The target was a gammaproteobacterial protein containing a toxin co-regulated pilus biosynthesis protein Q C-terminal domain. Its binding site was mostly loops, with some strand residues, and the binder was an antibody Fv.

Target sequence: MSLLPMADAVSDEKDVKVAKRIIAEKQLVGAANNTKWNELISEMRELPNPPCYRTKVVNGYISGWDSEWYYHLPFPLLNVEWIDIELTETVLTLVRKIGFEFETTKSTIRVWGYFPKCYESFGEEYT

Starting design: VH: QVQLVQSGAEVKKPGASVKVSCKGSGYTFTNSAIHWVRQAPGQRLEWIGEIVTYNGGAKYNQKFKGRVTLTVDISASTAYMELSSLRSEDTAVYYCARLEDYDSNALAIWGQGTLVTVSS VL: DVVMTQSPLSLPVTPGEPASISCRSSQSIEINGVITFLNWYLQKPGQSPQLLIYGASNRASGVPDRFSGSGSGTDFTLKISRVEAEDVGVYYCMQSLRSPYTFGQGTKVEIK

A model of the two together, with the target as the first chain:
């Protein structure tokens, strides 16, 4: 079968347990679920020129920017505190359609995986 | 003080493998990725790949496909780069580095470099 | 792969005078013209590279204000307003948007 596995289907059980412990310790409440993540990933991979993104994981890791929307994602996706995505009209329409909690800057869309929202000090203003 | 400290120089014959270590200190090792970059004598810097330390996920420059392996030992706060099937053109200084600025993927913190010499 | 092209490749300078280094990418390395993945490094003789400028125009911590970066899209410039003896070395631009990350050829700056 040539279809890619669902989000977190290929994740090590140990990595999932570590993620759940951190989520509980930080008292995080879900803002997105695997259905929403799977839909986002599928839509991004179907674009002829997939947008760039970066991710924050609940352990504090923040990735560099990338455009590979499966193999470079930081599985398990239940770890994902937020994903920043290159702001385009197409991406914004998809993020709204899927029903994510999100915010925009001049250049990016931040899609939230959890509450409470945590903001980093980057050089770009949030509006 | 954030530091990356690498293992010492290596001399290898063609066909052998080399494993270079990079120990991080002064920061939370699992909150970062370690990048590897090399520089052959008189040549430009060349990106080899990166490894996400908390889960061992690695990305590679396809030029090195099948010859490079990146690993981590979290308990030792150490990343490793292994390059196999060495050729004379693999003679270079090998650096580890990590990001500082999340908006531009800039490599801000660098190890001191490890000279790998491949000669018959 | 994104090709990064620097000019000049050799730049002898008189101390106290300005210097300018050009870097051109084979494709755009920006997100929405706002986030730019162009970084500048200095590699002094016998040392590891050190970050000077990130995001085309932002000075890294501890970098003197005589260094400045500018440019957008595919054309970028590093300027040194007044070259000092400690600025000798090879300057590299790097793009970090598209895998693999790629560097320019280097510009060797040396005192006349």
């Amino acid at each position: 079968m040539s279809l890619l596995p669902m989000a977190d289907a290929v994740s090590d059980e140990k990595d999932v347990k570590v993620a759940k412990r951190i989520i509980a310790e930080k008292q995080l409440v879900g803002a997105a679920n695997n259905t929403k993540w799977n839909e986002l990933i599928s839509e991004m991979r179907e674009l002829p020129n997939p947008p760039c993104y970066r991710t924050k994981v609940v352990n504090g890791y923040i990735s560099g920017w990338d455009s590979e929307w499966y193999y470079h994602l930081p599985f398990p996706l239940l770890n994902v505190e937020w994903i920043d995505i290159e702001l385009t009209e197409t991406v914004l329409t998809l993020v709204r359609k899927i029903g994510f909690e999100f915010e925009t800057t001049k250049s990016t869309i931040r899609v939230w995986g959890y509450f409470p929202k945590c903001y980093e000090s980057f050089g770009e203003e949030y509006t | 003080q954030v530091q990356l400290v690498q293992s010492g120089a290596e001399v290898k014959k063609p066909g052998a493998s080399v494993k270079v270590s990079c120990k991080g200190s002064g920061y939370t090792f699992t909150n970062s990725a370690i990048h590897w970059v090399r520089q052959a004598p008189g040549q430009r810097l060349e990106w080899i790949g990166e490894i996400v330390t908390y889960n061992g996920g690695a990305k590679y420059n396809q030029k090195f496909k099948g010859r490079v392996t990146l690993t981590v030992d979290i308990s030792a706060s150490t990343a490793y780069m292994e390059l196999s099937s060495l050729r004379s053109e693999d003679t270079a200084v090998y650096y580890c580095a990590r990001l500082e600025d999340y908006d531009s993927n800039a490599l801000a913190i660098w190890g001191q470099g490890t000279l790998v010499t491949v000669s018959s | 792969d994104v090709v990064m092209t620097q000019s000049p490749l050799s730049l002898p300078v008189t101390p106290g005078e300005p210097a300018s280094i050009s870097c051109r990418s084979s494709q755009s390395i920006e997100i929405n013209g706002v986030i730019t993945f162009l970084n500048w490094y200095l590699q002094k003789p016998g040392q590891s590279p050190q970050l000077l400028i990130y995001g085309a125009s932002n000075r890294a911590s501890g970098v003197p204000d005589r260094f400045s970066g500018s440019g957008s899209g595919t054309d970028f410039t590093l300027k040194i307003s007044r070259v000092e003896a400690e600025d000798v070395g090879v300057y590299y631009c790097m793009q970090s948007l598209r895998s693999p990350y790629t560097f320019g050829q280097g510009t060797k700056v040396e005192i006349k």

Binder residues carry a VH or VL label, and unlabelled residues are the target's. Numbering runs sequentially along each chain. Initially, the VH loops reached Y61, D66 and F122, while the VL loops met C52, W65, E86 and S107. All structures and binding outcomes here were computed, and none was measured.

## Round 1

Upon VH A33M/VL Y101F, the complex was predicted to form far less readily. VH A33 in CDR-H1 had grazed Y61, and VL Y101 in CDR-L3 had no stable contact. The variant could not be placed reliably. Methionine may have crowded Y61, but the two mutations were not separated.

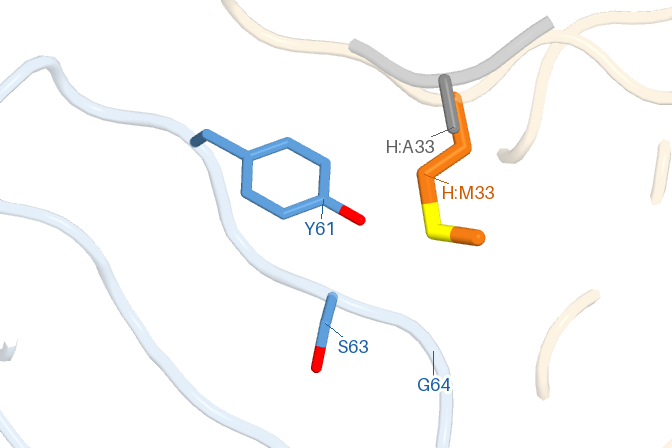
VH A33M overlaid on the earlier pose near Y61, S63 and G64, with the old side chain gray, the new one orange and target residues blue. These views use one predicted model apiece and draw its polar contacts as dashes; the discussion ignores those that don't recur across predictions.

## Round 2

I judged VH Y54A/VL I35L a heavy loser for predicted binding. VH Y54 in CDR-H2 had rested against V57 and Y61, and VL I35 in CDR-L1 against S107. No dependable pose emerged. Removing the aromatic ring plausibly cost hydrophobic packing, though leucine's different branching could also have mattered.

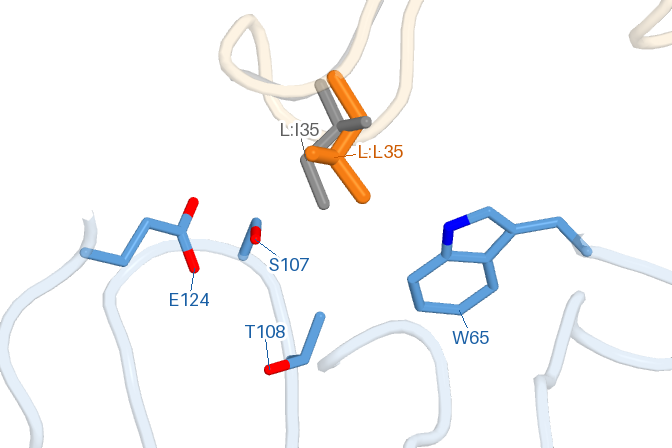
VL I35L with target W65, S107, T108 and E124.

## Round 3

Predicted affinity for the VH D101Y/Y102P variant went up, and it became the incumbent. In CDR-H3, VH position 101 lacked a stable contact before and after. VH Y102 had packed against I62 and F122 and hydrogen-bonded to R54 through its backbone, whereas proline only brushed these and W65.

The gains lay in CDR-H1, where the VH T30 backbone bonded to N59 and VH N31 met N59 and Y61, although VH Y54 left Y61. A reshaped CDR-H3 may have helped its neighbouring loop settle.

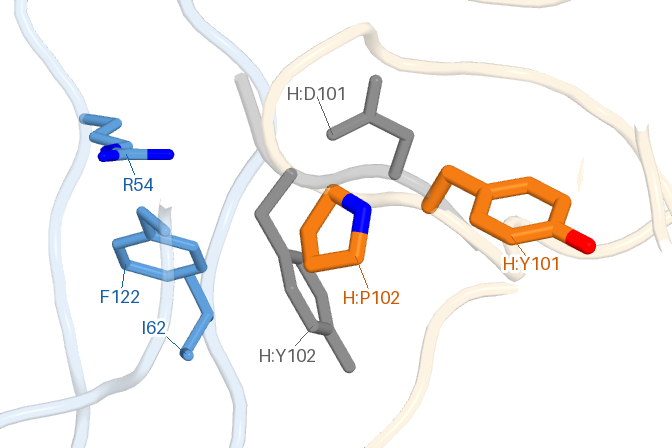
VH D101Y/Y102P with target R54, I62 and F122.

## Round 4

When VL N32K/I35S was introduced, the prediction was looser binding. VL N32 had hydrogen-bonded to the backbones of L87 and S107, while lysine offered only its own backbone to S107. Serine lost VL I35's light touch on W65, S107 and T108, and VL V34 moved from S107 to W65. Together, the mutations probably loosened CDR-L1's hold.

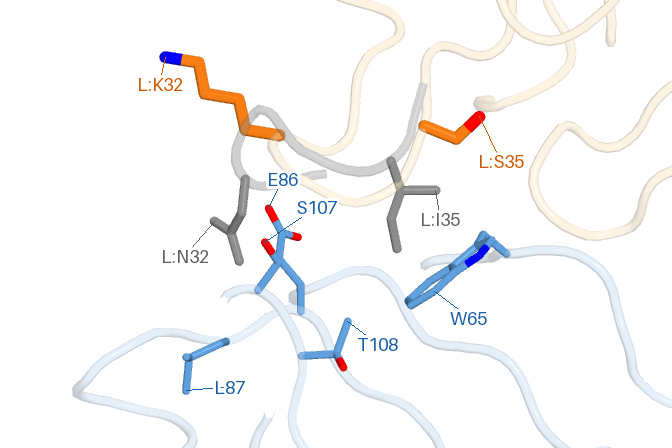
VL N32K/I35S with target W65, E86, L87, S107 and T108.

## Round 5

Modelled binding with VH Y54T/VL I31L worsened sharply. VH Y54 had lain against V57 and N79, hydrogen-bonding to the latter, but threonine merely skimmed Y61. VL L31 kept W65 and E86 and added C52. Elsewhere, VH N31 left N59 and G60, and VH E50 approached the like-charged D66. Lost aromatic packing and charge repulsion were plausible causes.

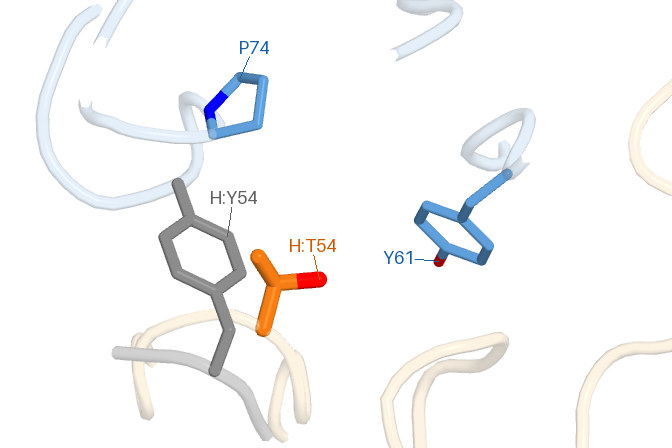
VH Y54T near Y61 and P74, with the old binder overlaid on the new pose.

## Round 6

Upon VH K59Y/N105I, the modelled complex formed far less readily. VH K59 in CDR-H2 had made a salt bridge with D66 and leaned on H72, while VH N105 in CDR-H3 sat against G64. The variant's pose was uncertain. Tyrosine could not supply the positive charge, and branched isoleucine may have fitted poorly against the glycine.

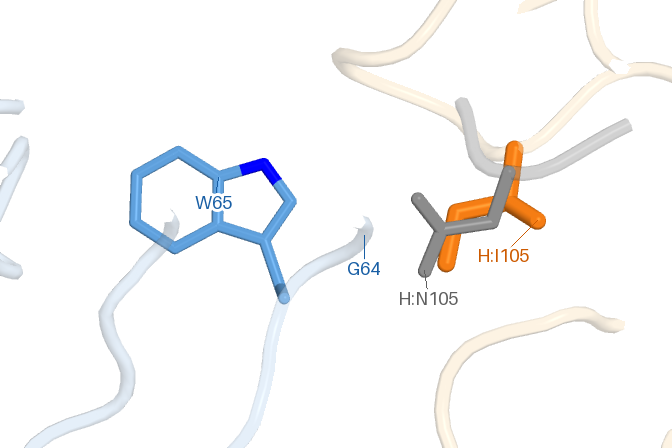
VH N105I with target G64 and W65.

## Round 7

I called VH N31I/D103W a winner for predicted binding, and both mutations were carried forward. VH N31 had touched N59, G60 and Y61. Isoleucine kept G60 and formed a backbone-to-backbone hydrogen bond with I62. VH D103 had contacted F122, while tryptophan found no stable partner.

The pose shifted, bringing VH Y54 onto Y61 and VH Y101 onto I62 and F122, at the cost of hydrogen bonds to N59 and F75 and VL I31's contact with W65. Better aromatic packing may have outweighed those losses, but neither mutation could be credited alone.

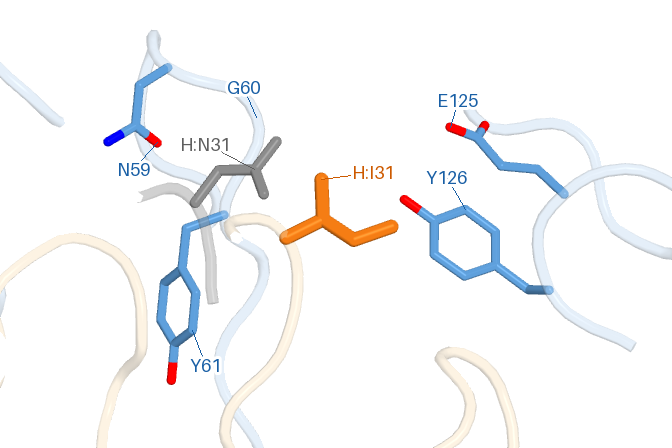
VH N31I with target N59, G60, Y61, E125 and Y126.

## Round 8

Predicted affinity for the VH A33W/VL I35F variant fell steeply. VH A33 had sat just at the edge of Y61. VL I35 had packed against W65 and E86, with its backbone bonded to E86. No reliable pose remained, perhaps because one or both rings were too bulky for these spaces.

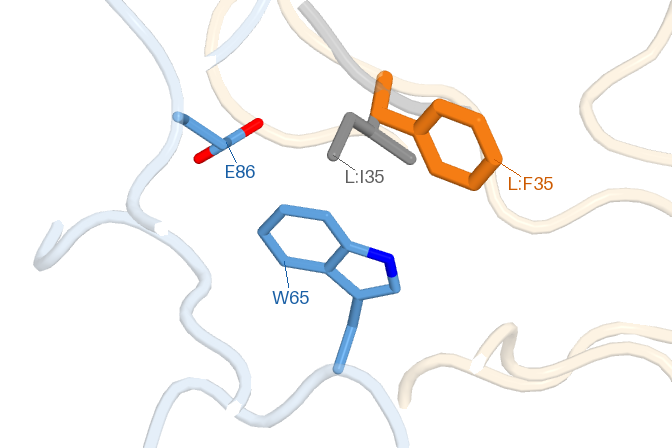
VL I35F overlaid on the earlier pose beside W65 and E86.

## Round 9

Introducing VL I31H gave tighter computed binding and a new incumbent. Isoleucine at this CDR-L1 position had contacted only C52. Histidine lay against P51, C52 and E86 and hydrogen-bonded to E86, suggesting that a flat, polar ring suited this partly nonpolar, partly acidic patch. VL N32 also gained a hydrogen bond to N49, and the VH W103 backbone gained one to W65.

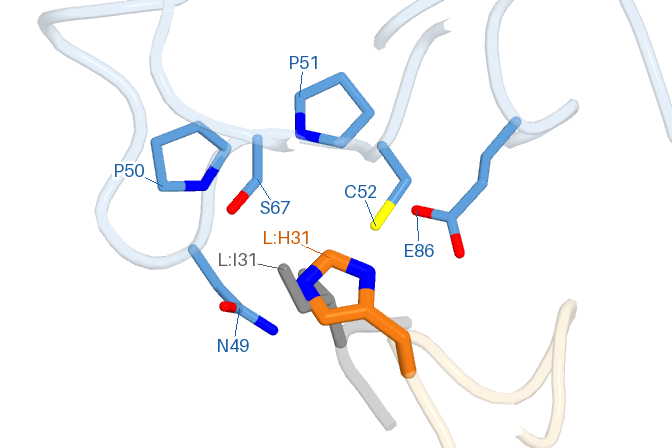
VL I31H with target N49, P51, C52 and E86.

## Round 10

Predicted binding with VH I31Y/VL V34P worsened greatly. VH I31 had met G60 and paired with the I62 backbone, and VL V34 had rested on E86 and S107. The variant had no trustworthy pose. Tyrosine might have crowded the close backbone approach, or proline might have distorted CDR-L1.

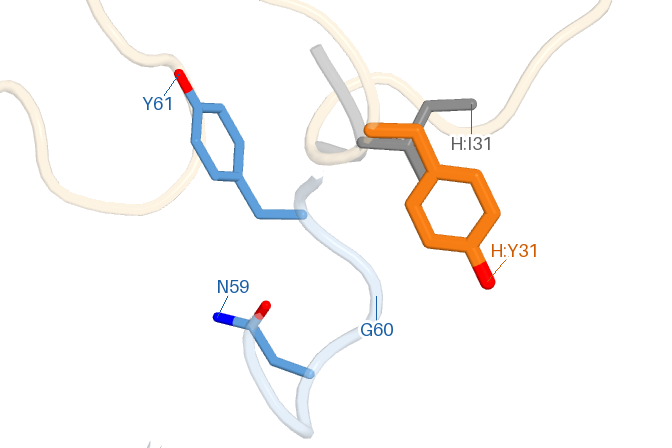
VH I31Y overlaid on the earlier pose near N59, G60 and Y61.

## Round 11

Upon VH S32V/VL Y54F, the complex was predicted to form about as readily, so the incumbent stayed. In CDR-H1, valine grazed Y61 and I62 just as serine had, and VL framework position 54 had no stable contact either way. VH W103 lost the packing it had by then acquired against W65, S107 and T108, with no evident penalty.

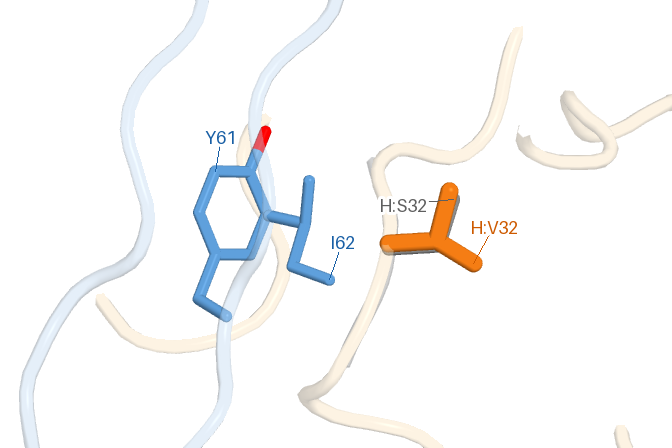
VH S32V with target Y61 and I62.

## Round 12

I rated VH P102K neutral for predicted binding, and it was not kept. Proline had lightly touched R54, W65 and E125. Lysine formed a salt bridge with E124, but the VH W103 backbone lost its bond to W65. The gain and loss may have cancelled.

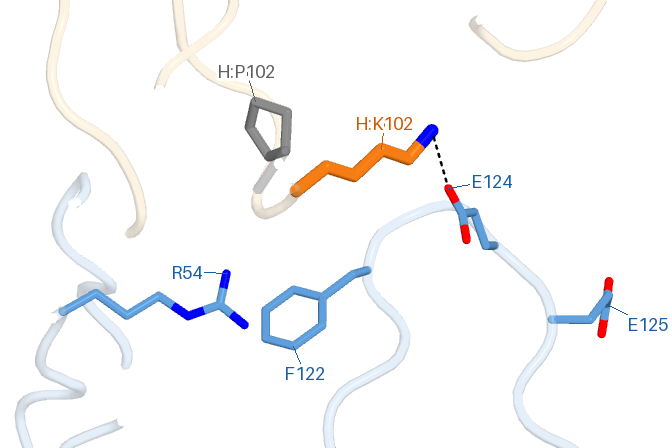
VH P102K with target R54, F122, E124 and E125.

## Round 13

Predicted affinity for the VH T30I/N105T variant dropped a long way. VH position 30 only traded a glancing contact with Y61 for one with Y71. VH N105 had fitted against G64 and W65 and hydrogen-bonded to the W65 backbone, all of which threonine lost. The pose shifted, and VH W103 left W65 and S107. Loss of the asparagine amide seemed the likelier cause, though it was not isolated.

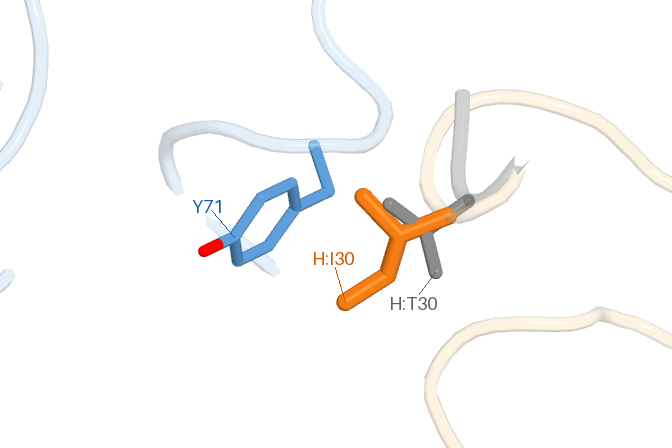
VH T30I near Y71, with the old binder overlaid on the new pose.

## Round 14

Once VH V52F was introduced, modelled binding was much looser. Both side chains at this CDR-H2 position packed against Y61, but VH W103 lost its backbone bond to W65 and its contact with S107. The larger ring may have propped the binder away from the surface.

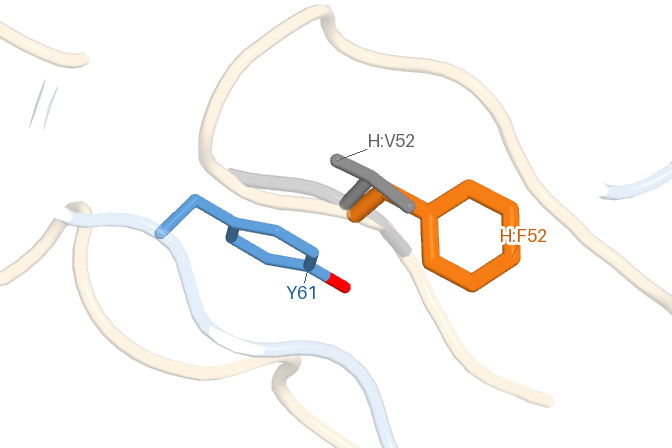
VH V52F with target Y61.

## Round 15

Computed binding with VH Y101D/VL F37P worsened severely. VH Y101 had lain against F122, and VL F37 in CDR-L1 against C52 and W65. Neither replacement held a contact. The pose shifted, and VH W103 moved from W65, S107 and T108 to R54. Losing either ring, or straining the loop with proline, could have been responsible.

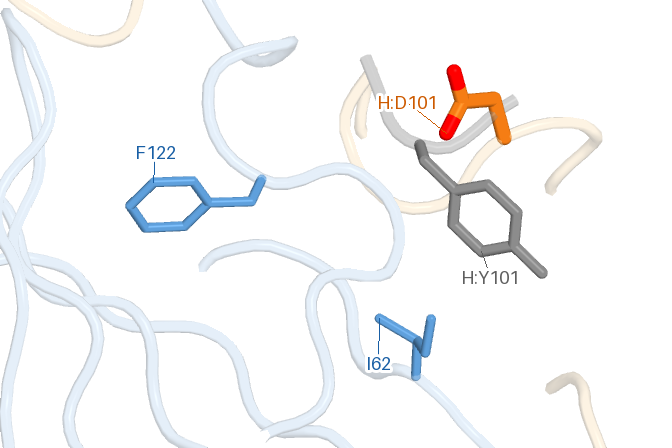
VH Y101D with target I62 and F122.

## Final design

The best design carried VH N31I/D101Y/Y102P/D103W and VL I31H. It was predicted to bind far better than the start, with a confidently modelled interface.

Final sequence: VH: QVQLVQSGAEVKKPGASVKVSCKGSGYTFTISAIHWVRQAPGQRLEWIGEIVTYNGGAKYNQKFKGRVTLTVDISASTAYMELSSLRSEDTAVYYCARLEYPWSNALAIWGQGTLVTVSS VL: DVVMTQSPLSLPVTPGEPASISCRSSQSIEHNGVITFLNWYLQKPGQSPQLLIYGASNRASGVPDRFSGSGSGTDFTLKISRVEAEDVGVYYCMQSLRSPYTFGQGTKVEIK

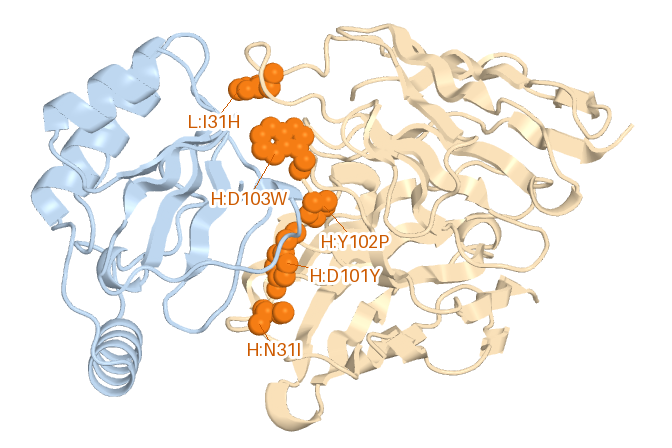
The final complex, with the target pale blue, the binder pale orange and side chains that differ from the start as orange spheres.

The predictions favored compact side chains at VH A33 and VH V52 against Y61, with aromatic VH Y54 covering V57, N59 and Y61, and VH I31 pairing with the I62 backbone. They also favored a positive VH K59 opposite D66 and the VH N105 amide at the W65 backbone. Aromatic VH Y101 met F122, and VH W103 met W65, although the latter's packing appeared dispensable.

On the VL side, the clearest preference was a hydrogen-bonding ring, VL H31, beside P51, C52 and E86. Around it, polar VL N32 bonded to N49 and E86, while hydrophobic VL V34, VL I35 and VL F37 covered the surface around W65 and E86.

The predictions argued against added bulk near Y61, removal of contacting rings or polar anchors, and prolines in CDR-L1. Of these warnings, only bulk at VH position 52 rested on a single mutation, and the rest were inferred from pairs.